Mutating an antibody against citrate lyase acyl carrier protein 2

The target is citrate lyase acyl carrier protein 2 from Enterobacteriaceae: MKIIKDALAGTLESSDVMIRIGPSSEPGIRLELESLVKQQFGAAIEQVVRETLAKLGVERALVSVDDKGALECILRARVQAAALRAAEQTEIQWSAL

The starting design is an antibody Fv, numbered sequentially along each chain: VH: EVQLQQSGAELVKPGASVKLSCTASGFDLTYDRVHWVKQRPEQGLEWIGRIFLDSGTTRYDPKFQGKATITADTSSNSAYLQVSSLTSEDTAVYYCARSRIVNDVFDYWGQGTSVTVSS VL: DIQMTQTTSSLSASLGDRVTISCRASQDIEDLLNWYQQKPDGTVKLLIYYADKLQSGVPSRFSGSGSGTDYSLTISNLEQEDVATYFCQQSLSQLVTFGGGTKLEIK

Structure prediction before any mutation:
Amino acid sequence: MKIIKDALAGTLESSDVMIRIGPSSEPGIRLELESLVKQQFGAAIEQVVRETLAKLGVERALVSVDDKGALECILRARVQAAALRAAEQTEIQWSAL
Amino acid sequence: EVQLQQSGAELVKPGASVKLSCTASGFDLTYDRVHWVKQRPEQGLEWIGRIFLDSGTTRYDPKFQGKATITADTSSNSAYLQVSSLTSEDTAVYYCARSRIVNDVFDYWGQGTSVTVSS
Amino acid sequence: DIQMTQTTSSLSASLGDRVTISCRASQDIEDLLNWYQQKPDGTVKLLIYYADKLQSGVPSRFSGSGSGTDYSLTISNLEQEDVATYFCQQSLSQLVTFGGGTKLEIK
Repeated sequence: MKIIKDALAGTLESSDVMIRIGPSSEPGIRLELESLVKQQFGAAIEQVVRETLAKLGVERALVSVDDKGALECILRARVQAAALRAAEQTEIQWSAL
Repeated sequence: EVQLQQSGAELVKPGASVKLSCTASGFDLTYDRVHWVKQRPEQGLEWIGRIFLDSGTTRYDPKFQGKATITADTSSNSAYLQVSSLTSEDTAVYYCARSRIVNDVFDYWGQGTSVTVSS
Repeated sequence: DIQMTQTTSSLSASLGDRVTISCRASQDIEDLLNWYQQKPDGTVKLLIYYADKLQSGVPSRFSGSGSGTDYSLTISNLEQEDVATYFCQQSLSQLVTFGGGTKLEIK
């Protein structure tokens, strides 16, 4: 999956997360993270984001995460939605998730 | 043509507030960050803060926390900087600049707005 | 806070010269270093992003280099229109910081 435009998914409400994603000129995923629980859970949040993008076949992207305490399942869902929007995909390949 | 147009020069008294505007033309700011940068006479550039236009979420340099307030209005494709409790230290040119929603590379700059604080 | 230092505050050079402007970060900024030009009339524009990538519409006589904490902007074949102040800026931290600037004049 190729990221071709800037896009977002989620909200900044309690227990949600805002995912912003866009194309990168460099290989790999560059991620910035804002979270009130960053010191304790930042590595786990980043790992979920990277794993989710890897499963979608995203090899390069810029990502901004603003976490308000989302459960892992919400975080995965917002990453998937943002990536699909940024790739202009309307159909999900469930076997790849 | 992509432009950031800033409001005109201001002459204001100490203790007052000023609100500066930055309006994009030729592109939609919805998927952008708008940054504000201060430059005092004969000095360097100081980052004040930025706003995501998608959510209105801000971040400020601690130096400007409580002094500056950044807002946005997506319907007018604009961002604003309010500077309160003006002193002579606030006499400066104020720039807006935009970056993509995912980075802090300032690829478009406004022309700057001069603010002079004088009794 | 990531501090950005441009130790040379001003320099003079002749037309046609090759000029190098230095910028140092207080920590590794992973090539997330941008260069801006401020003309005497106050106009600011992006020259170089991510250490070495030339912004669209910028003359090829501008180039960037460096990694880690040490970065440089090079202007080859200096022209009169290059009279300006040059600022570096890091974009690794969400608290953006600029170098102090280097004013370039033609002698």

Every structure and effect described here comes from a computer prediction of the interface, not from a measurement.

What happens with R50K and T57K, both in heavy CDR-H2? Computed binding goes up. Heavy T57 only rests against target L12, while lysine keeps that contact and adds salt bridges to target E34 and D66. These probably outweigh its closeness to the positive target K68 and the loss of a bridge between light E30 and target R30. Heavy position 50 has no consistent contact before or after, though neither mutation is tested alone. Both are carried forward in the best design so far.

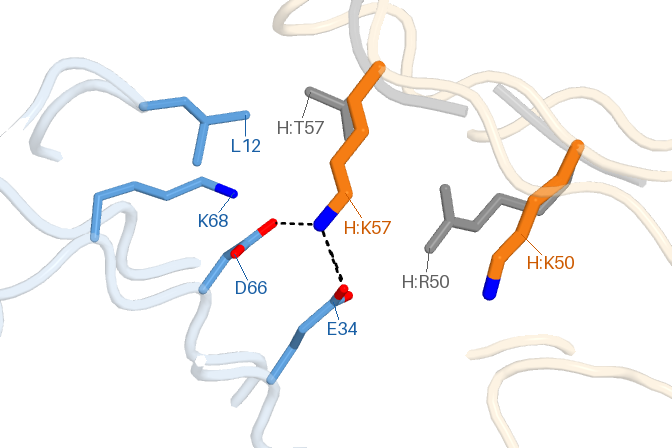
Heavy T57K and R50K with target L12, E34, D66 and K68, showing old side chains in gray, new ones in orange and target residues in blue. Dashes in these pictures mark polar contacts in a single prediction; the description keeps to bonds found in a majority of the models.

How does a variant with heavy F52L, heavy I101R and light L32Y fare? It is a far poorer predicted binder, with no reliable placement on the target. Beforehand, heavy F52 lies against target R20, heavy I101 in CDR-H3 against target D6, L8 and R20, and light L32 against target R30. Taking an aromatic face away from target R20 while putting a positive charge beside it is a plausible cause.

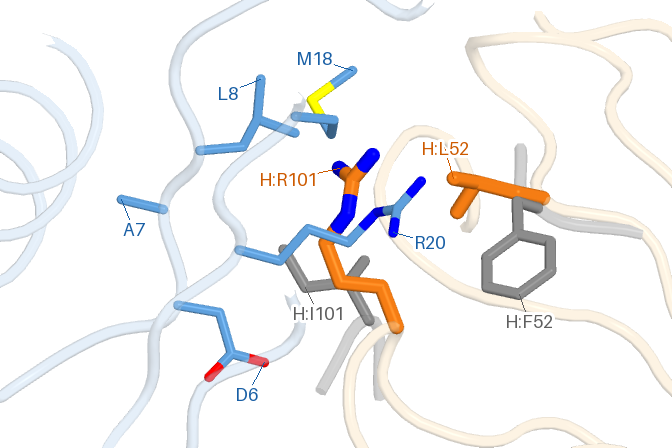
Heavy I101R and F52L, overlaid on the earlier pose, with target D6, L8 and R20.

What about heavy R33H in CDR-H1 with heavy D54K in CDR-H2? The pair is expected to hurt badly. Heavy R33 normally forms a salt bridge with target E32 and a hydrogen bond with target S64, while heavy D54 touches target L8 and pairs with target R20. The new pose is uncertain, but a mostly neutral histidine and a reversed charge would likely undo those pairings.

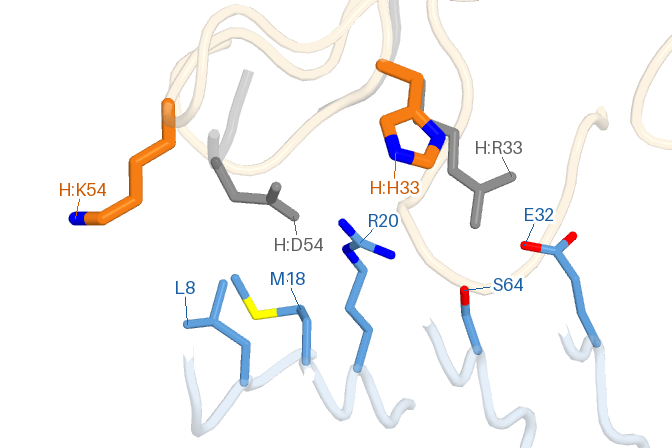
Heavy D54K and R33H, overlaid on the earlier pose, with target R20, E32 and S64.

Where do heavy F52L, K57T and I101L lead? Computed binding goes down sharply, and the complex cannot be modelled with confidence. Threonine gives up the charge that meets target E34 and D66, and heavy position 52 again loses its ring beside target R20. Either seems a likelier culprit than heavy I101L, which keeps a hydrophobic side chain of the same size.

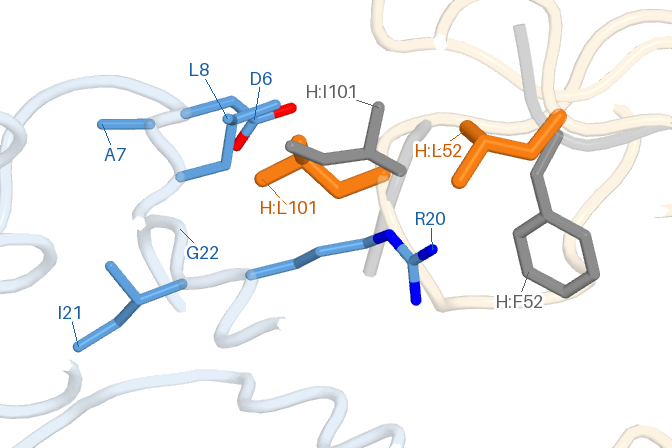
Heavy I101L and F52L, overlaid on the earlier pose, with target D6, L8 and R20.

What do heavy Y31F, heavy R100K and light Y50E do together? They make a much poorer predicted binder. Heavy F31 still rests on target L8. In CDR-H3, however, heavy R100 bridges to target D6 and hydrogen bonds to the backbone of target P23, whereas lysine only grazes D6. Arginine's broad tip may be needed to reach both. In CDR-L2, light E50 also replaces a glancing contact with a negative charge near target E26.

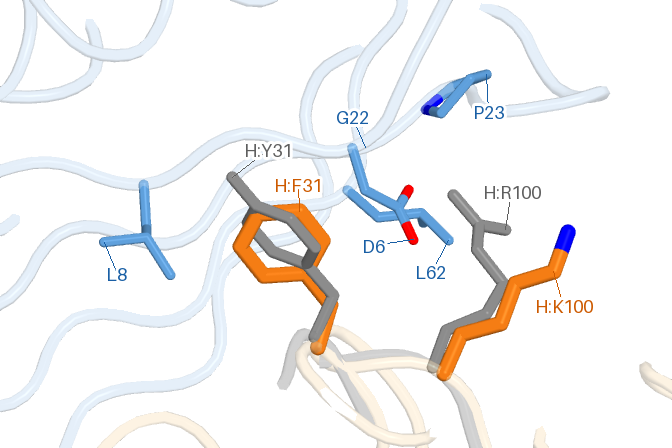
Heavy R100K and Y31F with target D6, L8 and P23.

How does the interface respond to heavy R33N, D54F and R59Y? Computed binding drops steeply. The original side chains form salt bridges with target E32, R20 and E34 respectively, and every replacement is uncharged. No dependable pose emerges, so the loss of charge pairing is an inferred explanation.

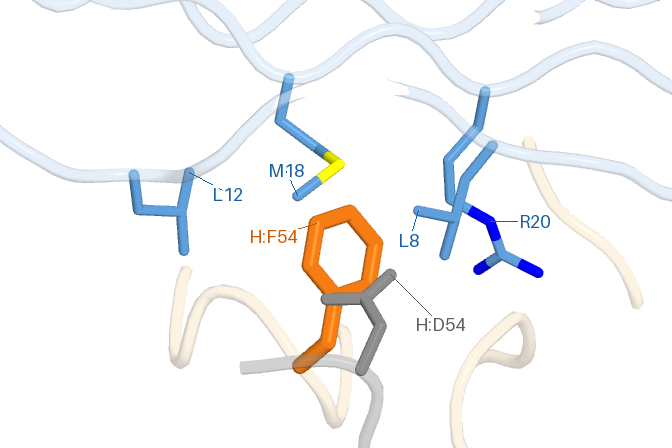
Heavy D54F with target L8, L12, M18 and R20.

What comes of heavy Y31V, heavy I101L and light L32E? This variant is a better predicted binder. In CDR-L1, light E32 keeps the leucine's contact with target R30 and adds a salt bridge to it. Heavy V31 still reaches target L8, and heavy L101 stays on target D6 and R20 while letting go of L8. The new charge pair is a plausible source of the gain, even with heavy D32 now near the similarly charged target D6, but the effects cannot be separated. All three mutations join the best design so far.

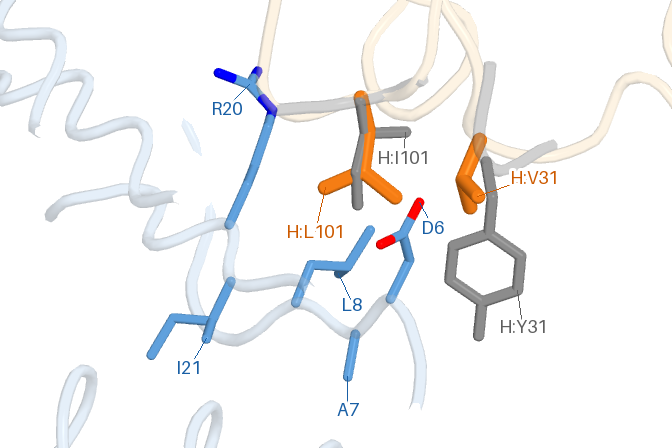
Heavy I101L and Y31V with target D6, L8 and R20.

And heavy R33K and F52Q with light D31Y? They are expected to hurt greatly, and they leave the binding position unclear. Lysine keeps the charge of heavy R33 but may not span target E32 and S64, and glutamine offers target R20 no aromatic ring. Light D31 only skims target R30, so its old contact says little about its part.

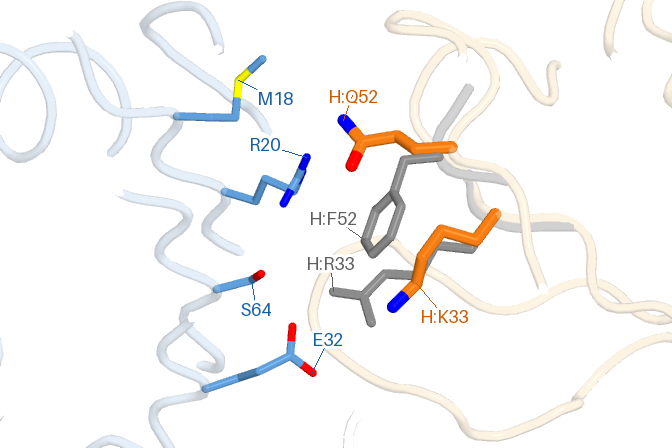
Heavy R33K and F52Q, overlaid on the earlier pose, with target R20, E32 and S64.

What is the effect of heavy R100H with light K53Y? Computed binding falls far below that of the best design so far. Heavy R100 pairs with target D6, and light K53 in CDR-L2 pairs with target E26. The variant's structure is too uncertain to read, but both acidic loop residues presumably lose their positive partners.

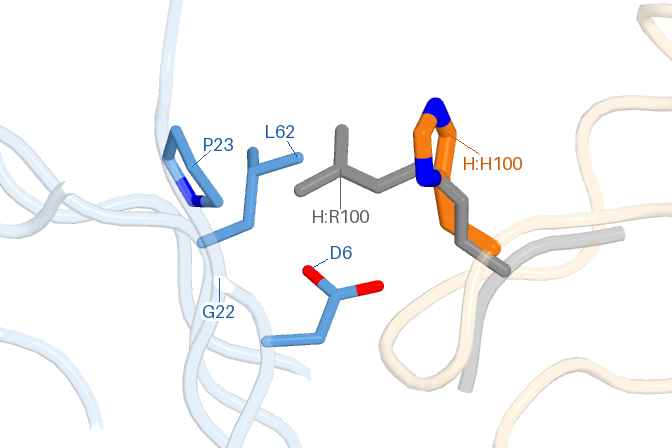
Heavy R100H with target D6, G22, P23 and L62.

How do heavy R33L and S55Y compare with the best design so far? They give a poorer predicted binder. Leucine loses the links to target E32 and S64 and merely brushes target R20. In CDR-H2, heavy S55 sits against target L12, but the tyrosine lies on target L8 in a shifted pose. Heavy L101 gains contact with target A7 and L8, which apparently does not make up for the losses, among them the bridge from heavy D54 to target R20.

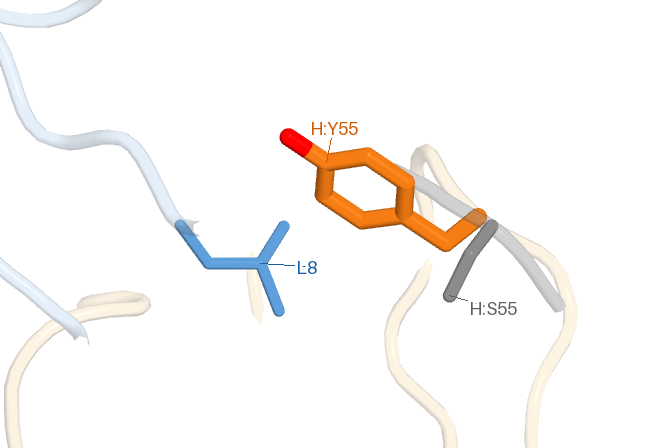
Heavy S55Y with target L8, the old binder overlaid on the new pose.

What if the mutations are heavy S55L, heavy R100K and light E30Y? Computed binding goes down a long way, with no trustworthy pose. The residues replaced are the small serine beside target L12, the arginine linking target D6 and P23, and a glutamate with a backbone hydrogen bond to target R30. Heavy R100K lost its links in an earlier variant, which makes it a suspect here too.

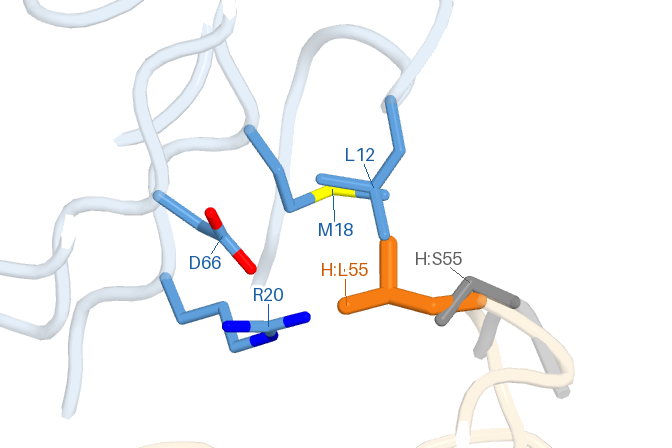
Heavy S55L, overlaid on the earlier pose, with target L12, M18, R20 and D66.

How does heavy R59N fare alongside light E30L and Y50S? The combination is expected to hurt severely. In CDR-H2, asparagine reduces the salt bridge with target E34 to a faint touch. Light Y50 lies against target R30 and L62 in the best design so far, while serine only grazes target E26. Light L30 keeps the backbone hydrogen bond to target R30 despite a shift in pose, so the lost charge and ring look more important.

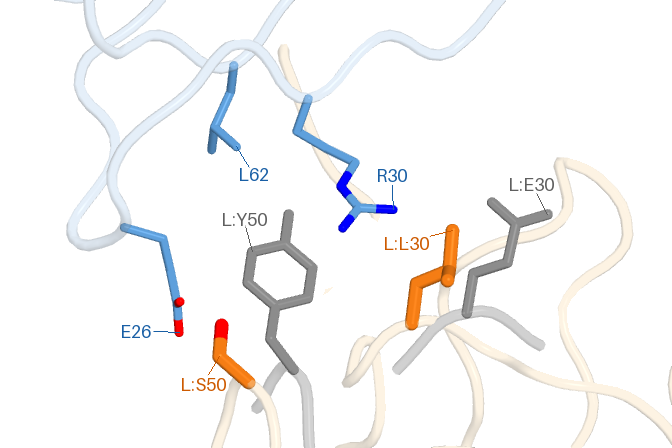
Light Y50S and E30L with target E26, R30 and L62.

What follows from combining heavy R33K, F52L and R59Y? The result is a far poorer predicted binder. Heavy K33 holds no stable contact in place of those with target E32 and S64, and heavy L52 hardly reaches target R20. Heavy Y59 trades the bridge to target E34 for a slight touch on target D66. Keeping a side chain's charge or hydrophobicity seems insufficient here without its reach and shape.

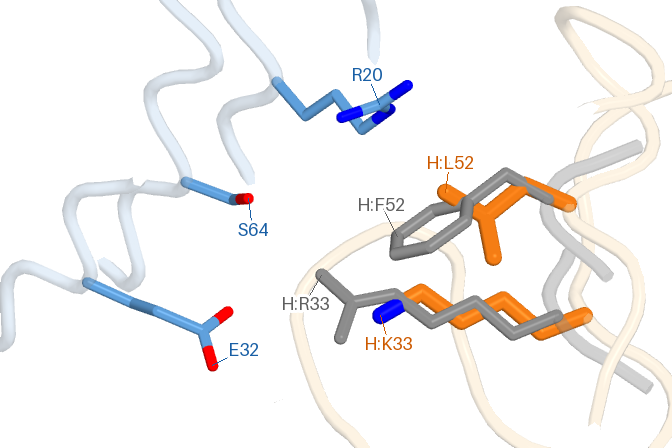
Heavy R33K and F52L with target R20, E32 and S64.

Which way do heavy D54G, heavy V102I and light D31E move things? Computed binding goes down heavily, and the antibody's placement is unresolved. Glycine cannot supply the salt bridge to target R20 or the side chain that meets target L8. Heavy V102 in CDR-H3 nestles against target R20, I21 and L62, where isoleucine might be a tight fit. Light D31 makes only marginal contact with target R30.

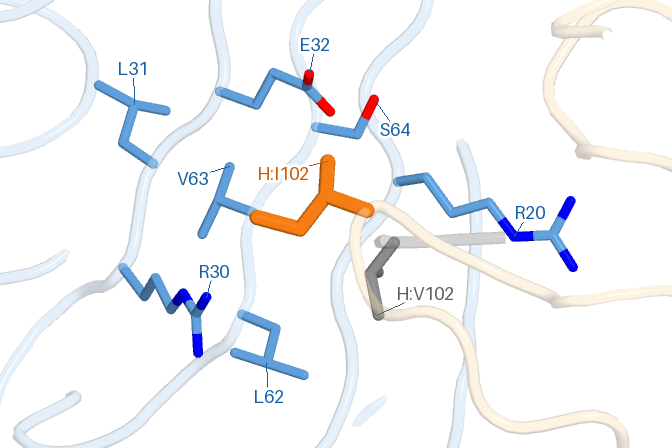
Heavy V102I with target R20, E32, L62 and S64.

What about heavy S55F, R59Y and L101K? This set is expected to hurt a great deal. With no credible pose, only the old contacts offer clues. Phenylalanine adds bulk beside target L12, tyrosine removes the charge facing target E34, and lysine, though it could pair with target D6, might be repelled by target R20.

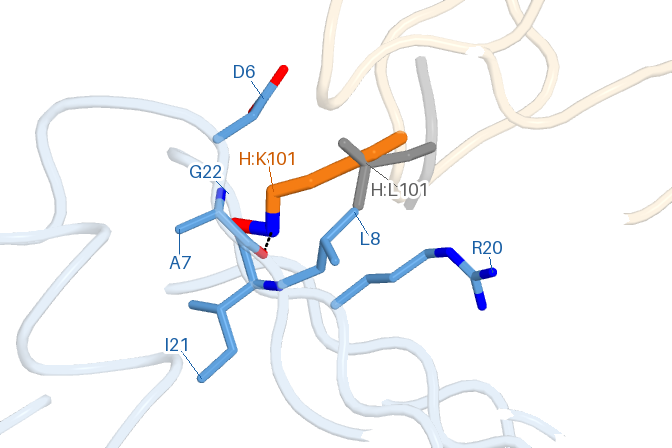
Heavy L101K with target D6, L8 and R20.

How does a variant with heavy S55Y, R100H and V102L turn out? It is a much poorer predicted binder, and its pose is uncertain. Histidine is probably too short and too weakly charged to replace the arginine at target D6 and P23. The other mutations enlarge side chains beside target L12 and target R20, I21 and L62, which may cause crowding.

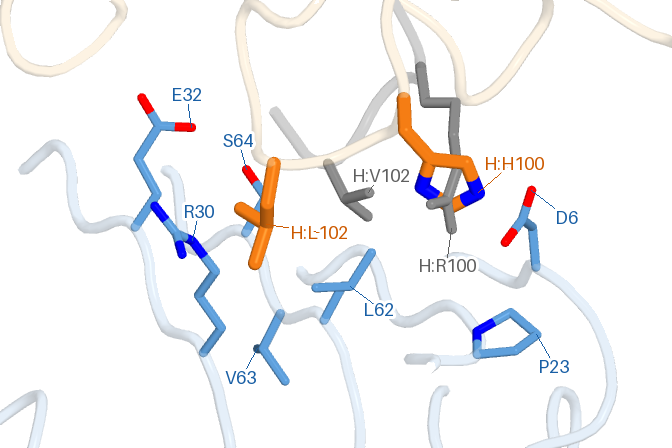
Heavy V102L and R100H with target D6, P23 and L62.

The best design overall, a better predicted binder than the start with a confidently modelled interface, carries heavy Y31V, R50K, T57K and I101L plus light L32E: VH: EVQLQQSGAELVKPGASVKLSCTASGFDLTVDRVHWVKQRPEQGLEWIGKIFLDSGKTRYDPKFQGKATITADTSSNSAYLQVSSLTSEDTAVYYCARSRLVNDVFDYWGQGTSVTVSS VL: DIQMTQTTSSLSASLGDRVTISCRASQDIEDELNWYQQKPDGTVKLLIYYADKLQSGVPSRFSGSGSGTDYSLTISNLEQEDVATYFCQQSLSQLVTFGGGTKLEIK

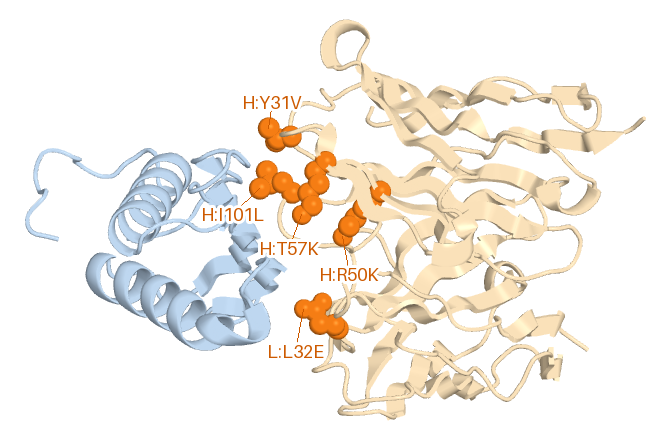
The final complex, with the target in pale blue, the binder in pale orange and side chains that differ from the start as orange spheres.

Against this target, the predictions favor a binder that answers surface charges with their opposites. That means arginines at heavy 33, 59 and 100 for target E32, E34 and D6, lysines at heavy 57 and light 53 for target D66 and E26, and acidic side chains at heavy 54 and light 32 for target R20 and R30. Both improved variants add a complementary charge while keeping that position's existing packing.

Around those charges, the predictions favor aromatic rings at heavy 52, on target R20, and light 50, on target R30 and L62. They also favor modest aliphatic side chains at heavy 31, 101 and 102, along target L8, R20 and L62, and a small residue at heavy 55 beside target L12.

They disfavor removing or reversing the paired charges, swapping heavy R33 or R100 even for lysine, losing the rings, adding bulk at heavy 55 or 102, and placing a positive charge at heavy 101. Because every variant combines mutations, each of these preferences is an inference from the pattern across variants.